Q: A lone arginine stands out among the hydrophobic, polar and acidic residues of this site on 50S ribosomal protein L4 from Staphylococcus aureus.

The target sequence is: KMRRLALRSALSFKVQENGLTVVDAFNFEAPKTKELKNVLSTLEQPKKVLVVTENEDVNVELSARNIPGVQVTTAKGLNVLDITNADSLVITEAAANKVEEVLG

The starting binder, a nanobody, is: QVQLVETGGGLVQAGGSLRLSCATSGFNLNAYVGGWYRQAPGKERELVASIRLSGRTNYADSVKGRFTISRDNAKNTISLEMNSLKPDDTAVYYCNIWPFFNRRDSNWGQGTQVTVSS

With each chain numbered sequentially, not by an antibody scheme, how do they meet?

A: Every structure and binding effect here is a computational prediction, not a measurement. The binder's CDR1 lies along target V15, N18 and V22, CDR2 reaches target E93, and CDR3 covers a hydrophobic patch and meets that arginine, R8. Each variant is built on and compared with the template, the best design so far.

Q: Binder F100 rests on target L20, I91, A96 and V99, and binder R104 lies near the like charge of target R8. What happens to affinity with F100->Y and R104->E?

A: Predicted affinity falls, so the template stays. Y100 hydrogen-bonds to target E93 and touches V22 and A96, but leaves L20, I91 and V99, while E104 finds no steady partner. The hydroxyl may draw the ring out of its hydrophobic seat.

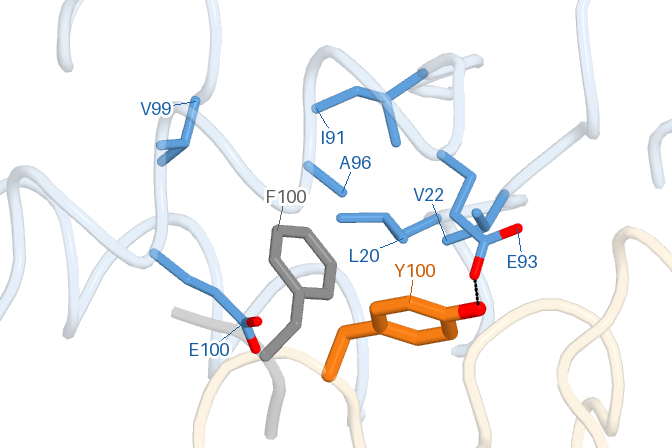
F100->Y, with the old side chain gray, the new one orange, and target residues including L20, I91 and E93 blue. Throughout, dashed lines are the polar contacts of just the one model drawn; only those that persist from model to model count as bonds in the text.

Q: Binder N102 touches target R8, and binder R103 touches target G104. Do N102->G and R103->G make a better binder?

A: No, a far worse one is predicted, with no reliable placement on the target. Consecutive glycines may leave CDR3 too flexible.

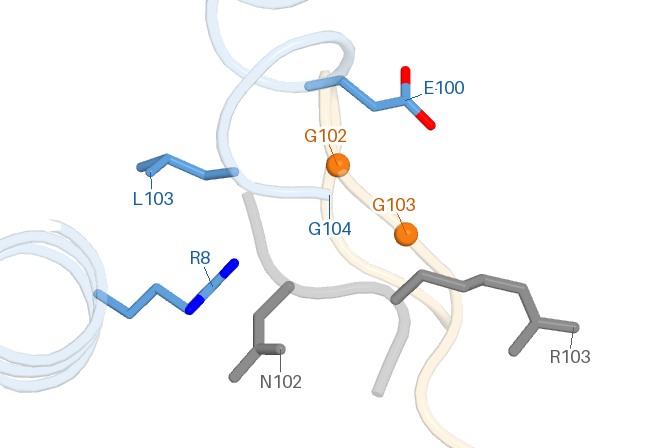
N102->G and R103->G, laid onto the template's pose near target R8 and G104.

Q: Evaluate S54->R with N102->G, given that binder S54 hydrogen-bonds to target E93 and binder N102 meets target R8.

A: Computed affinity decreases. R54 lies against target E93 without the hydrogen bond, G102 only grazes target R8 and S12, and binder F101 slips off target S12 and V15. Placing opposite charges together does not guarantee a salt bridge.

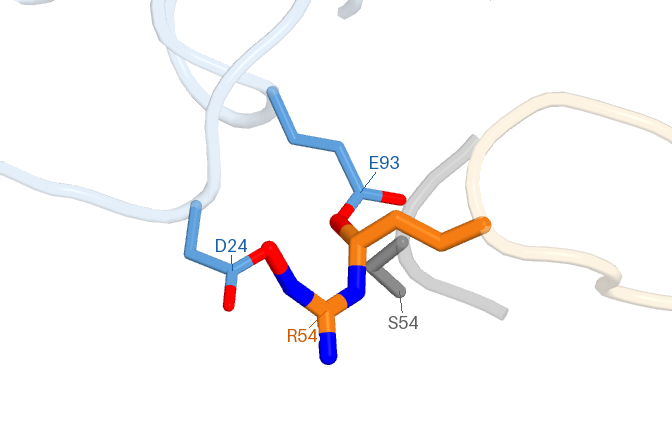
S54->R beside target D24 and E93.

Q: Binder Y32 leans on target V15, as N102 does on target R8. What happens with Y32->I and N102->L?

A: Predicted affinity falls sharply, and the binding position becomes uncertain. Isoleucine may not replace the ring, or leucine may suit a charged neighbour poorly, but the effects cannot be separated.

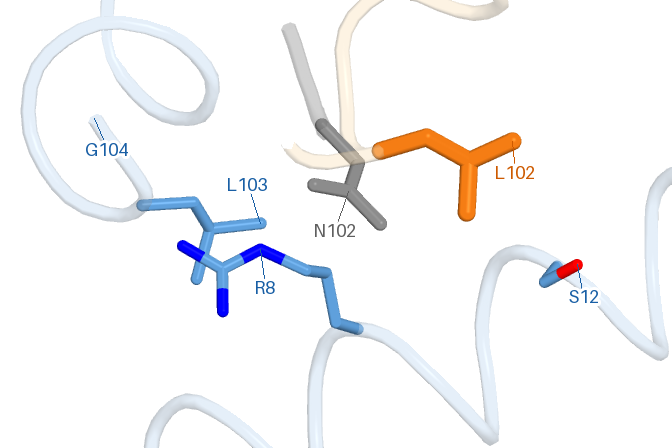
N102->L near target R8, S12 and L103.

Q: Binder F27 skims target N18, and binder R104 sits near target R8. Do F27->S and R104->S improve the binder?

A: No, it is predicted to be about the same, and the template stays. S27 brushes target V15 and N18, while S104 has no lasting contact. Neither the ring nor the charge repulsion seems to matter much, unless their effects cancel.

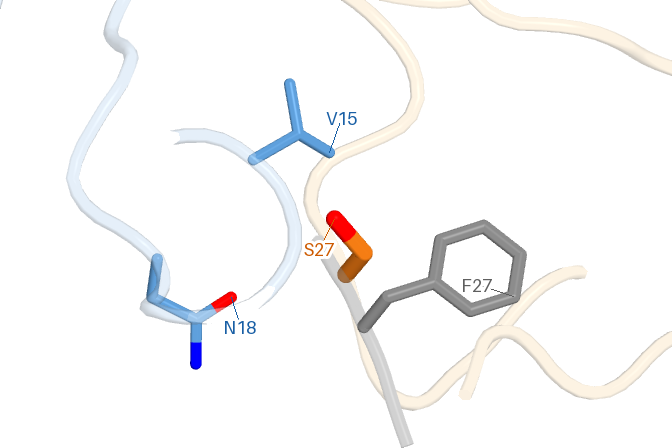
F27->S beside target V15 and N18.

Q: Binder N30 sits against target V22 and hydrogen-bonds to its backbone, while S54 bonds to target E93. How do N30->T and S54->P affect affinity?

A: Modelled affinity decreases. Both hydrogen bonds disappear, plausibly because threonine has a different reach and proline has no donor. New polar links form, including a salt bridge from binder R56 to target D24, but binder F100 loses target A96 and V99.

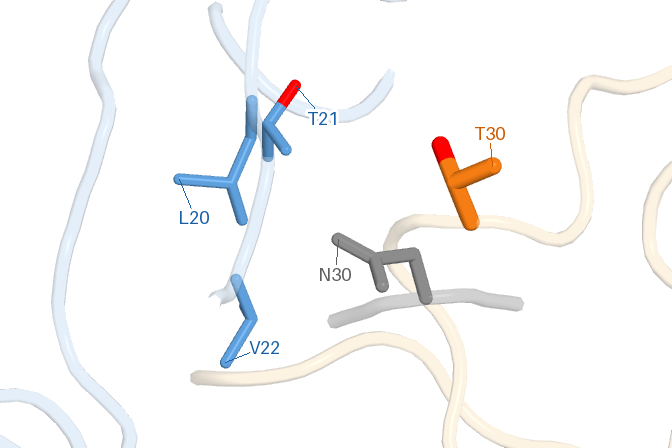
N30->T along target L20, T21 and V22.

Q: What happens with N30->Q and N102->Q, at the binder asparagines that meet target V22 and R8, respectively?

A: Affinity is predicted to fall. Q30 only brushes the target strand from L20 to V22, without the backbone hydrogen bond, and Q102 hardly reaches target R8 and S12. The amide chemistry is unchanged, so extra length is the likely problem.

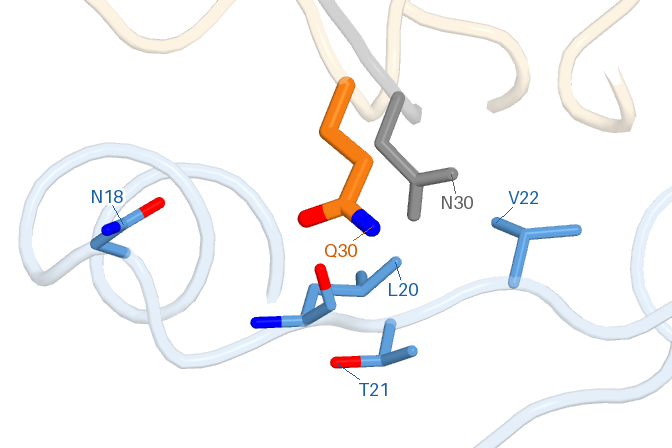
N30->Q near target N18, L20, T21 and V22.

Q: Binder W98 just reaches target E100, and R104 neighbours target R8. Do W98->I and R104->E make a better binder?

A: No, the prediction is far worse, with no dependable pose. The old contacts do not explain so large a loss, though the tryptophan may support the shape of CDR3.

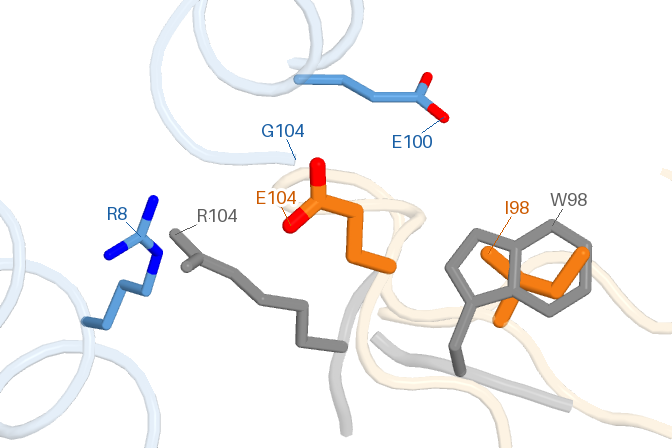
W98->I and R104->E, laid onto the template's pose near target R8, E100 and G104.

Q: Evaluate S54->N and F100->W, where the serine bonds to target E93 and the phenylalanine sits among target L20, I91, A96 and V99.

A: Predicted affinity decreases. N54 keeps the hydrogen bond, and W100 trades target L20 for E100. Binder F101 loses target L103, and binder R103 loses target G104, suggesting that the larger ring displaces the neighbouring loop residues.

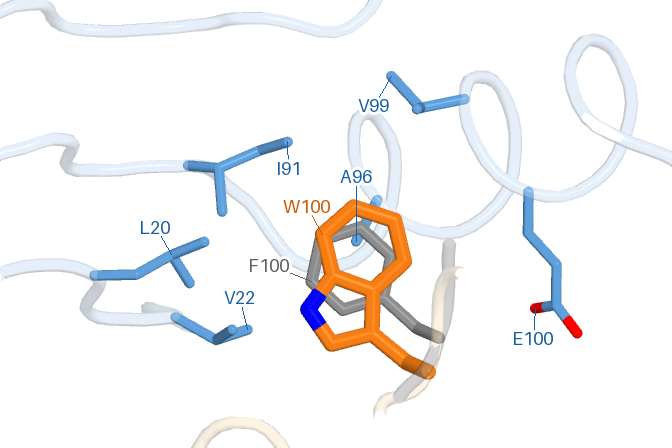
F100->W among target L20, I91, A96, V99 and E100.

Q: Starting from those same contacts, what happens with S54->Y and F100->N?

A: Computed affinity falls steeply, and no convincing complex emerges. A small polar amide is probably a poor substitute for a ring among aliphatic side chains, although the bulky tyrosine may contribute.

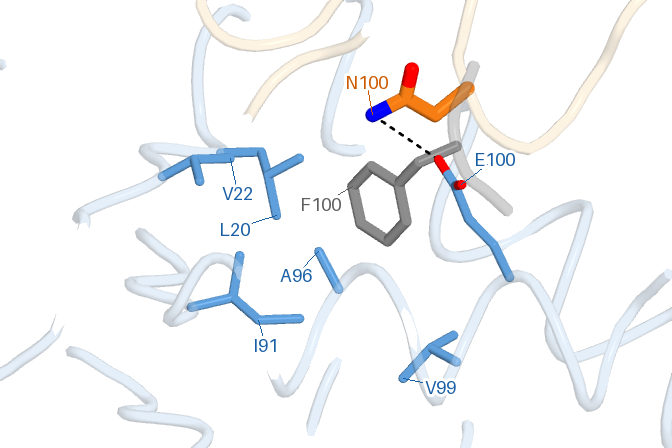
F100->N with target L20, I91, A96 and V99.

Q: Binder F101 nestles against target L11, S12, V15 and L103, with binder N102 on target R8. Do F101->M and N102->T help?

A: No, the binder is expected to be far worse, and it has no settled position. Flexible methionine may fail to fill the space between the target helices as a flat ring does, though threonine could share the blame.

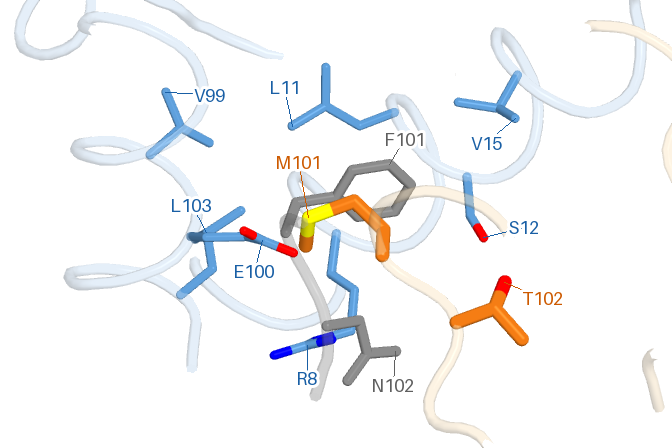
F101->M and N102->T near target R8, L11, V15 and L103.

Q: Binder N28 has a backbone hydrogen bond with target N18, and Y32 covers target V15. Evaluate N28->I with Y32->D.

A: Predicted affinity decreases greatly, leaving no trustworthy pose. Aspartate would put a charge against a hydrophobic valine, a plausible cost, but neither mutation is isolated.

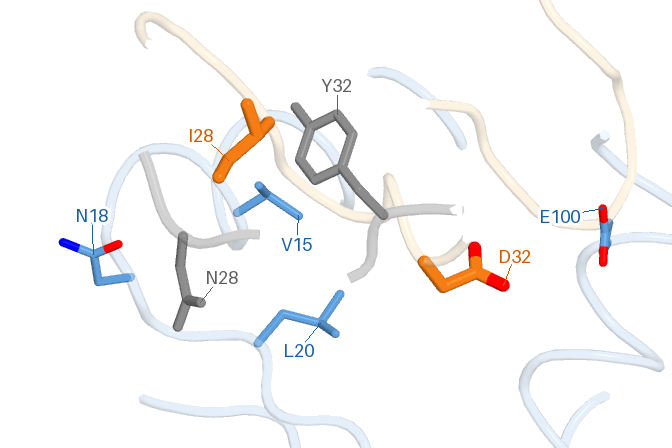
N28->I and Y32->D, laid onto the template's pose near target V15, N18 and L20.

Q: Binder V33 has no steady partner, and S54 bonds to target E93. What happens with V33->N and S54->N?

A: Predicted affinity rises, and this variant becomes the template. N33 hydrogen-bonds to target E100, while N54 only skims target E93 and N97. An amide suits the glutamate's carboxylate, so the new bond may help, although the gain belongs to the pair.

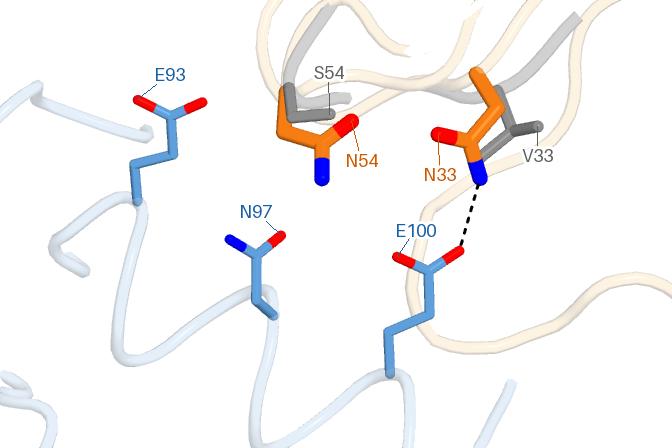
V33->N and S54->N near target E93, N97 and E100, with the earlier binder laid onto the variant's pose.

Q: In this template, Y32 touches target V15, and F100 touches target I91, A96, V99 and E100. Do Y32->V and F100->K make a better binder?

A: No, a far worse one is modelled, without a clear placement. Burying lysine's charge in the hydrophobic patch is probably costly even with a glutamate nearby, and valine offers less surface than tyrosine.

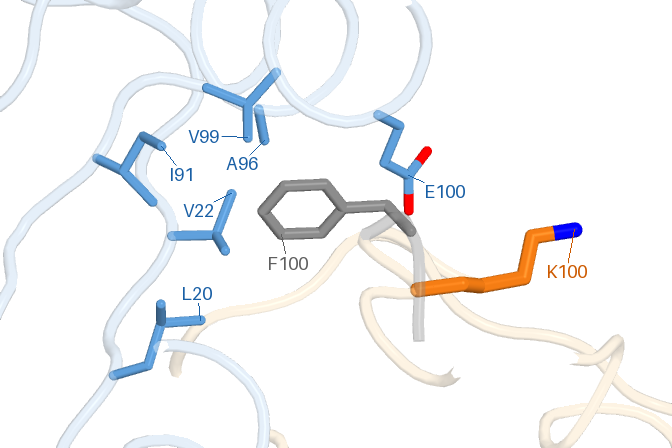
F100->K among target I91, A96, V99 and E100.

Q: Binder F27 grazes target N18, and binder A31 grazes target L20 and V22. What is the effect of F27->N with A31->P?

A: Computed affinity increases, and both mutations join the template. P31 presses on target V15, N27 lightly meets target V15, Q16 and N18, and binder G26 and N28 pick up backbone hydrogen bonds with target N18. Proline may stiffen CDR1 in a fitting shape, though N27 could also help arrange it.

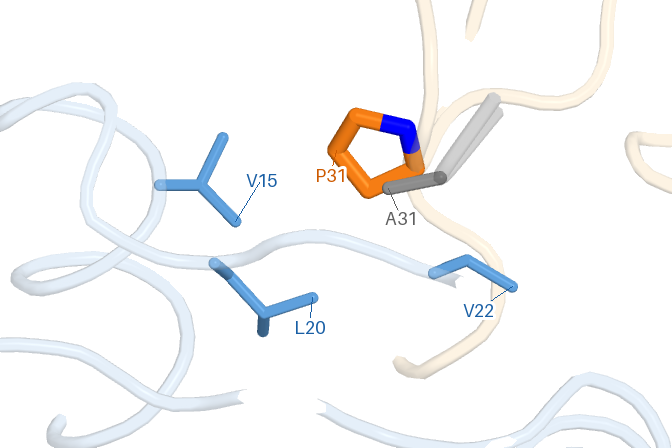
A31->P beside target V15, L20 and V22.

Q: Binder N27 has those light contacts, and F101 now touches target R8, L11, S12, V15 and L103. What happens with N27->Y and F101->L?

A: Predicted affinity falls a long way, and the pose is unresolved. Earlier templates accommodate a ring at binder position 27, so suspicion falls more on leucine, which is hydrophobic but lacks phenylalanine's broad face.

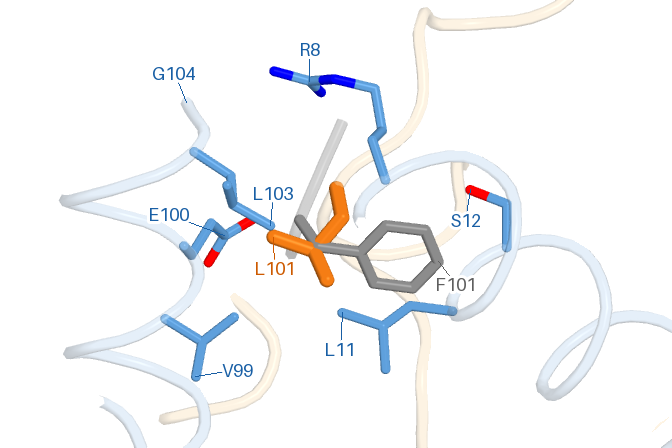
F101->L near target R8, L11, S12 and L103.

Q: With binder Y32 on target V15 and F101 in that same seat, do Y32->N and F101->Y improve the binder?

A: No, it is predicted to be far worse. N32 loses target V15, and the CDR1 backbone bonds with target N18 vanish. Y101 keeps its predecessor's contacts except target R8. Losing Y32 may unsettle CDR1, and the added hydroxyl at 101 may carry its own cost.

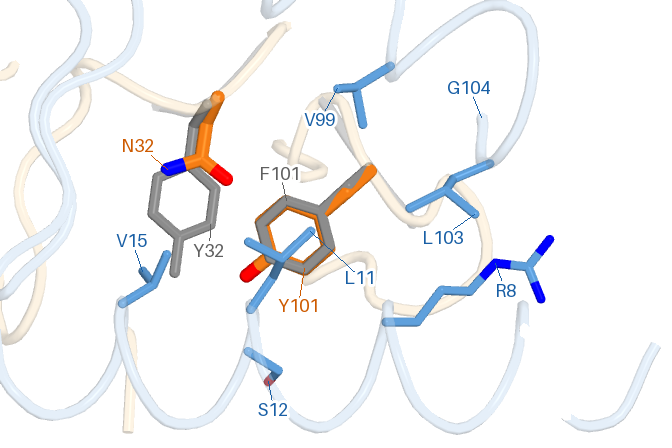
Y32->N and F101->Y with target R8, L11, V15 and L103.

Q: Evaluate N54->S and F101->I, where the asparagine rests on target E93 and the ring spans target R8, L11, S12, V15 and L103.

A: Modelled affinity decreases sharply. S54 still touches target E93, but I101 retains only target L11 and S12, and binder F100 loses target I91. The shorter, branched side chain probably cannot bridge the helices.

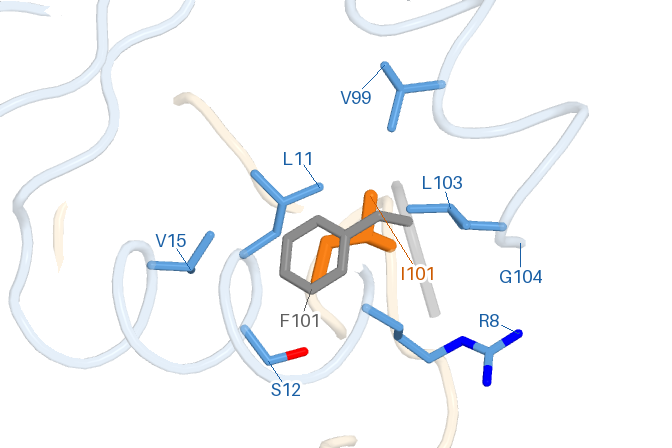
F101->I among target R8, L11, S12, V15 and L103.

Q: Binder N28 makes its backbone bond with target N18, while binder L53 scarcely reaches target V22 and E93. What happens with N28->L and L53->F?

A: Predicted affinity rises, and both mutations are kept. L28 preserves the backbone bond and adds packing against target N18. F53 lies across target V22, A96, N97 and E100, and binder N54 gains a hydrogen bond to target N97. Fuller coverage probably helps, though either mutation could contribute.

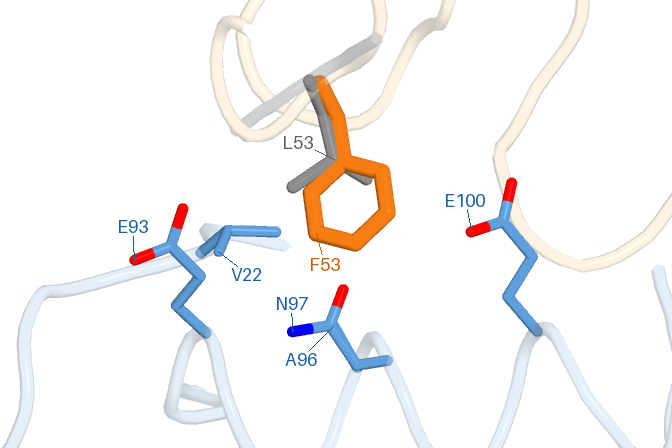
L53->F with target V22, E93, A96, N97 and E100.

Q: Which design is best overall?

A: The one carrying F27->N, N28->L, A31->P, V33->N, L53->F and S54->N. It is predicted to bind far better than the start, with a confidently modelled interface.

Its sequence is: QVQLVETGGGLVQAGGSLRLSCATSGNLLNPYNGGWYRQAPGKERELVASIRFNGRTNYADSVKGRFTISRDNAKNTISLEMNSLKPDDTAVYYCNIWPFFNRRDSNWGQGTQVTVSS

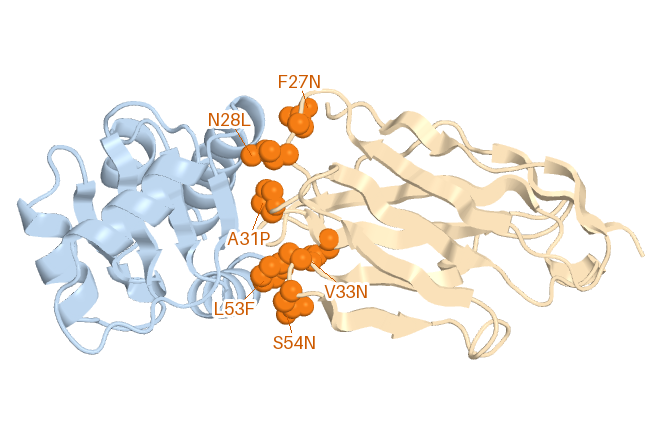
The whole final complex, with the target pale blue, the binder pale orange, and side chains that differ from the start as orange spheres.

Q: What does this target want from a binder?

A: The predictions favor phenylalanines at binder positions 100 and 101, the first against target L20, V22, I91, A96 and V99, the second against target L11, V15 and L103. Around them, they favor binder P31 and Y32 over target V15, an aromatic ring at binder 53, and a CDR1 backbone within bonding reach of target N18. Short amides suit the polar rim: binder N30 for the backbone of target V22, N33 for target E100, and N54 for target N97.

They disfavor smaller, bulkier or more polar replacements for the CDR3 phenylalanines, removing the ring of binder Y32, and changing binder N30 or N102. Every variant pairs its mutations, so these preferences for single positions remain inferences.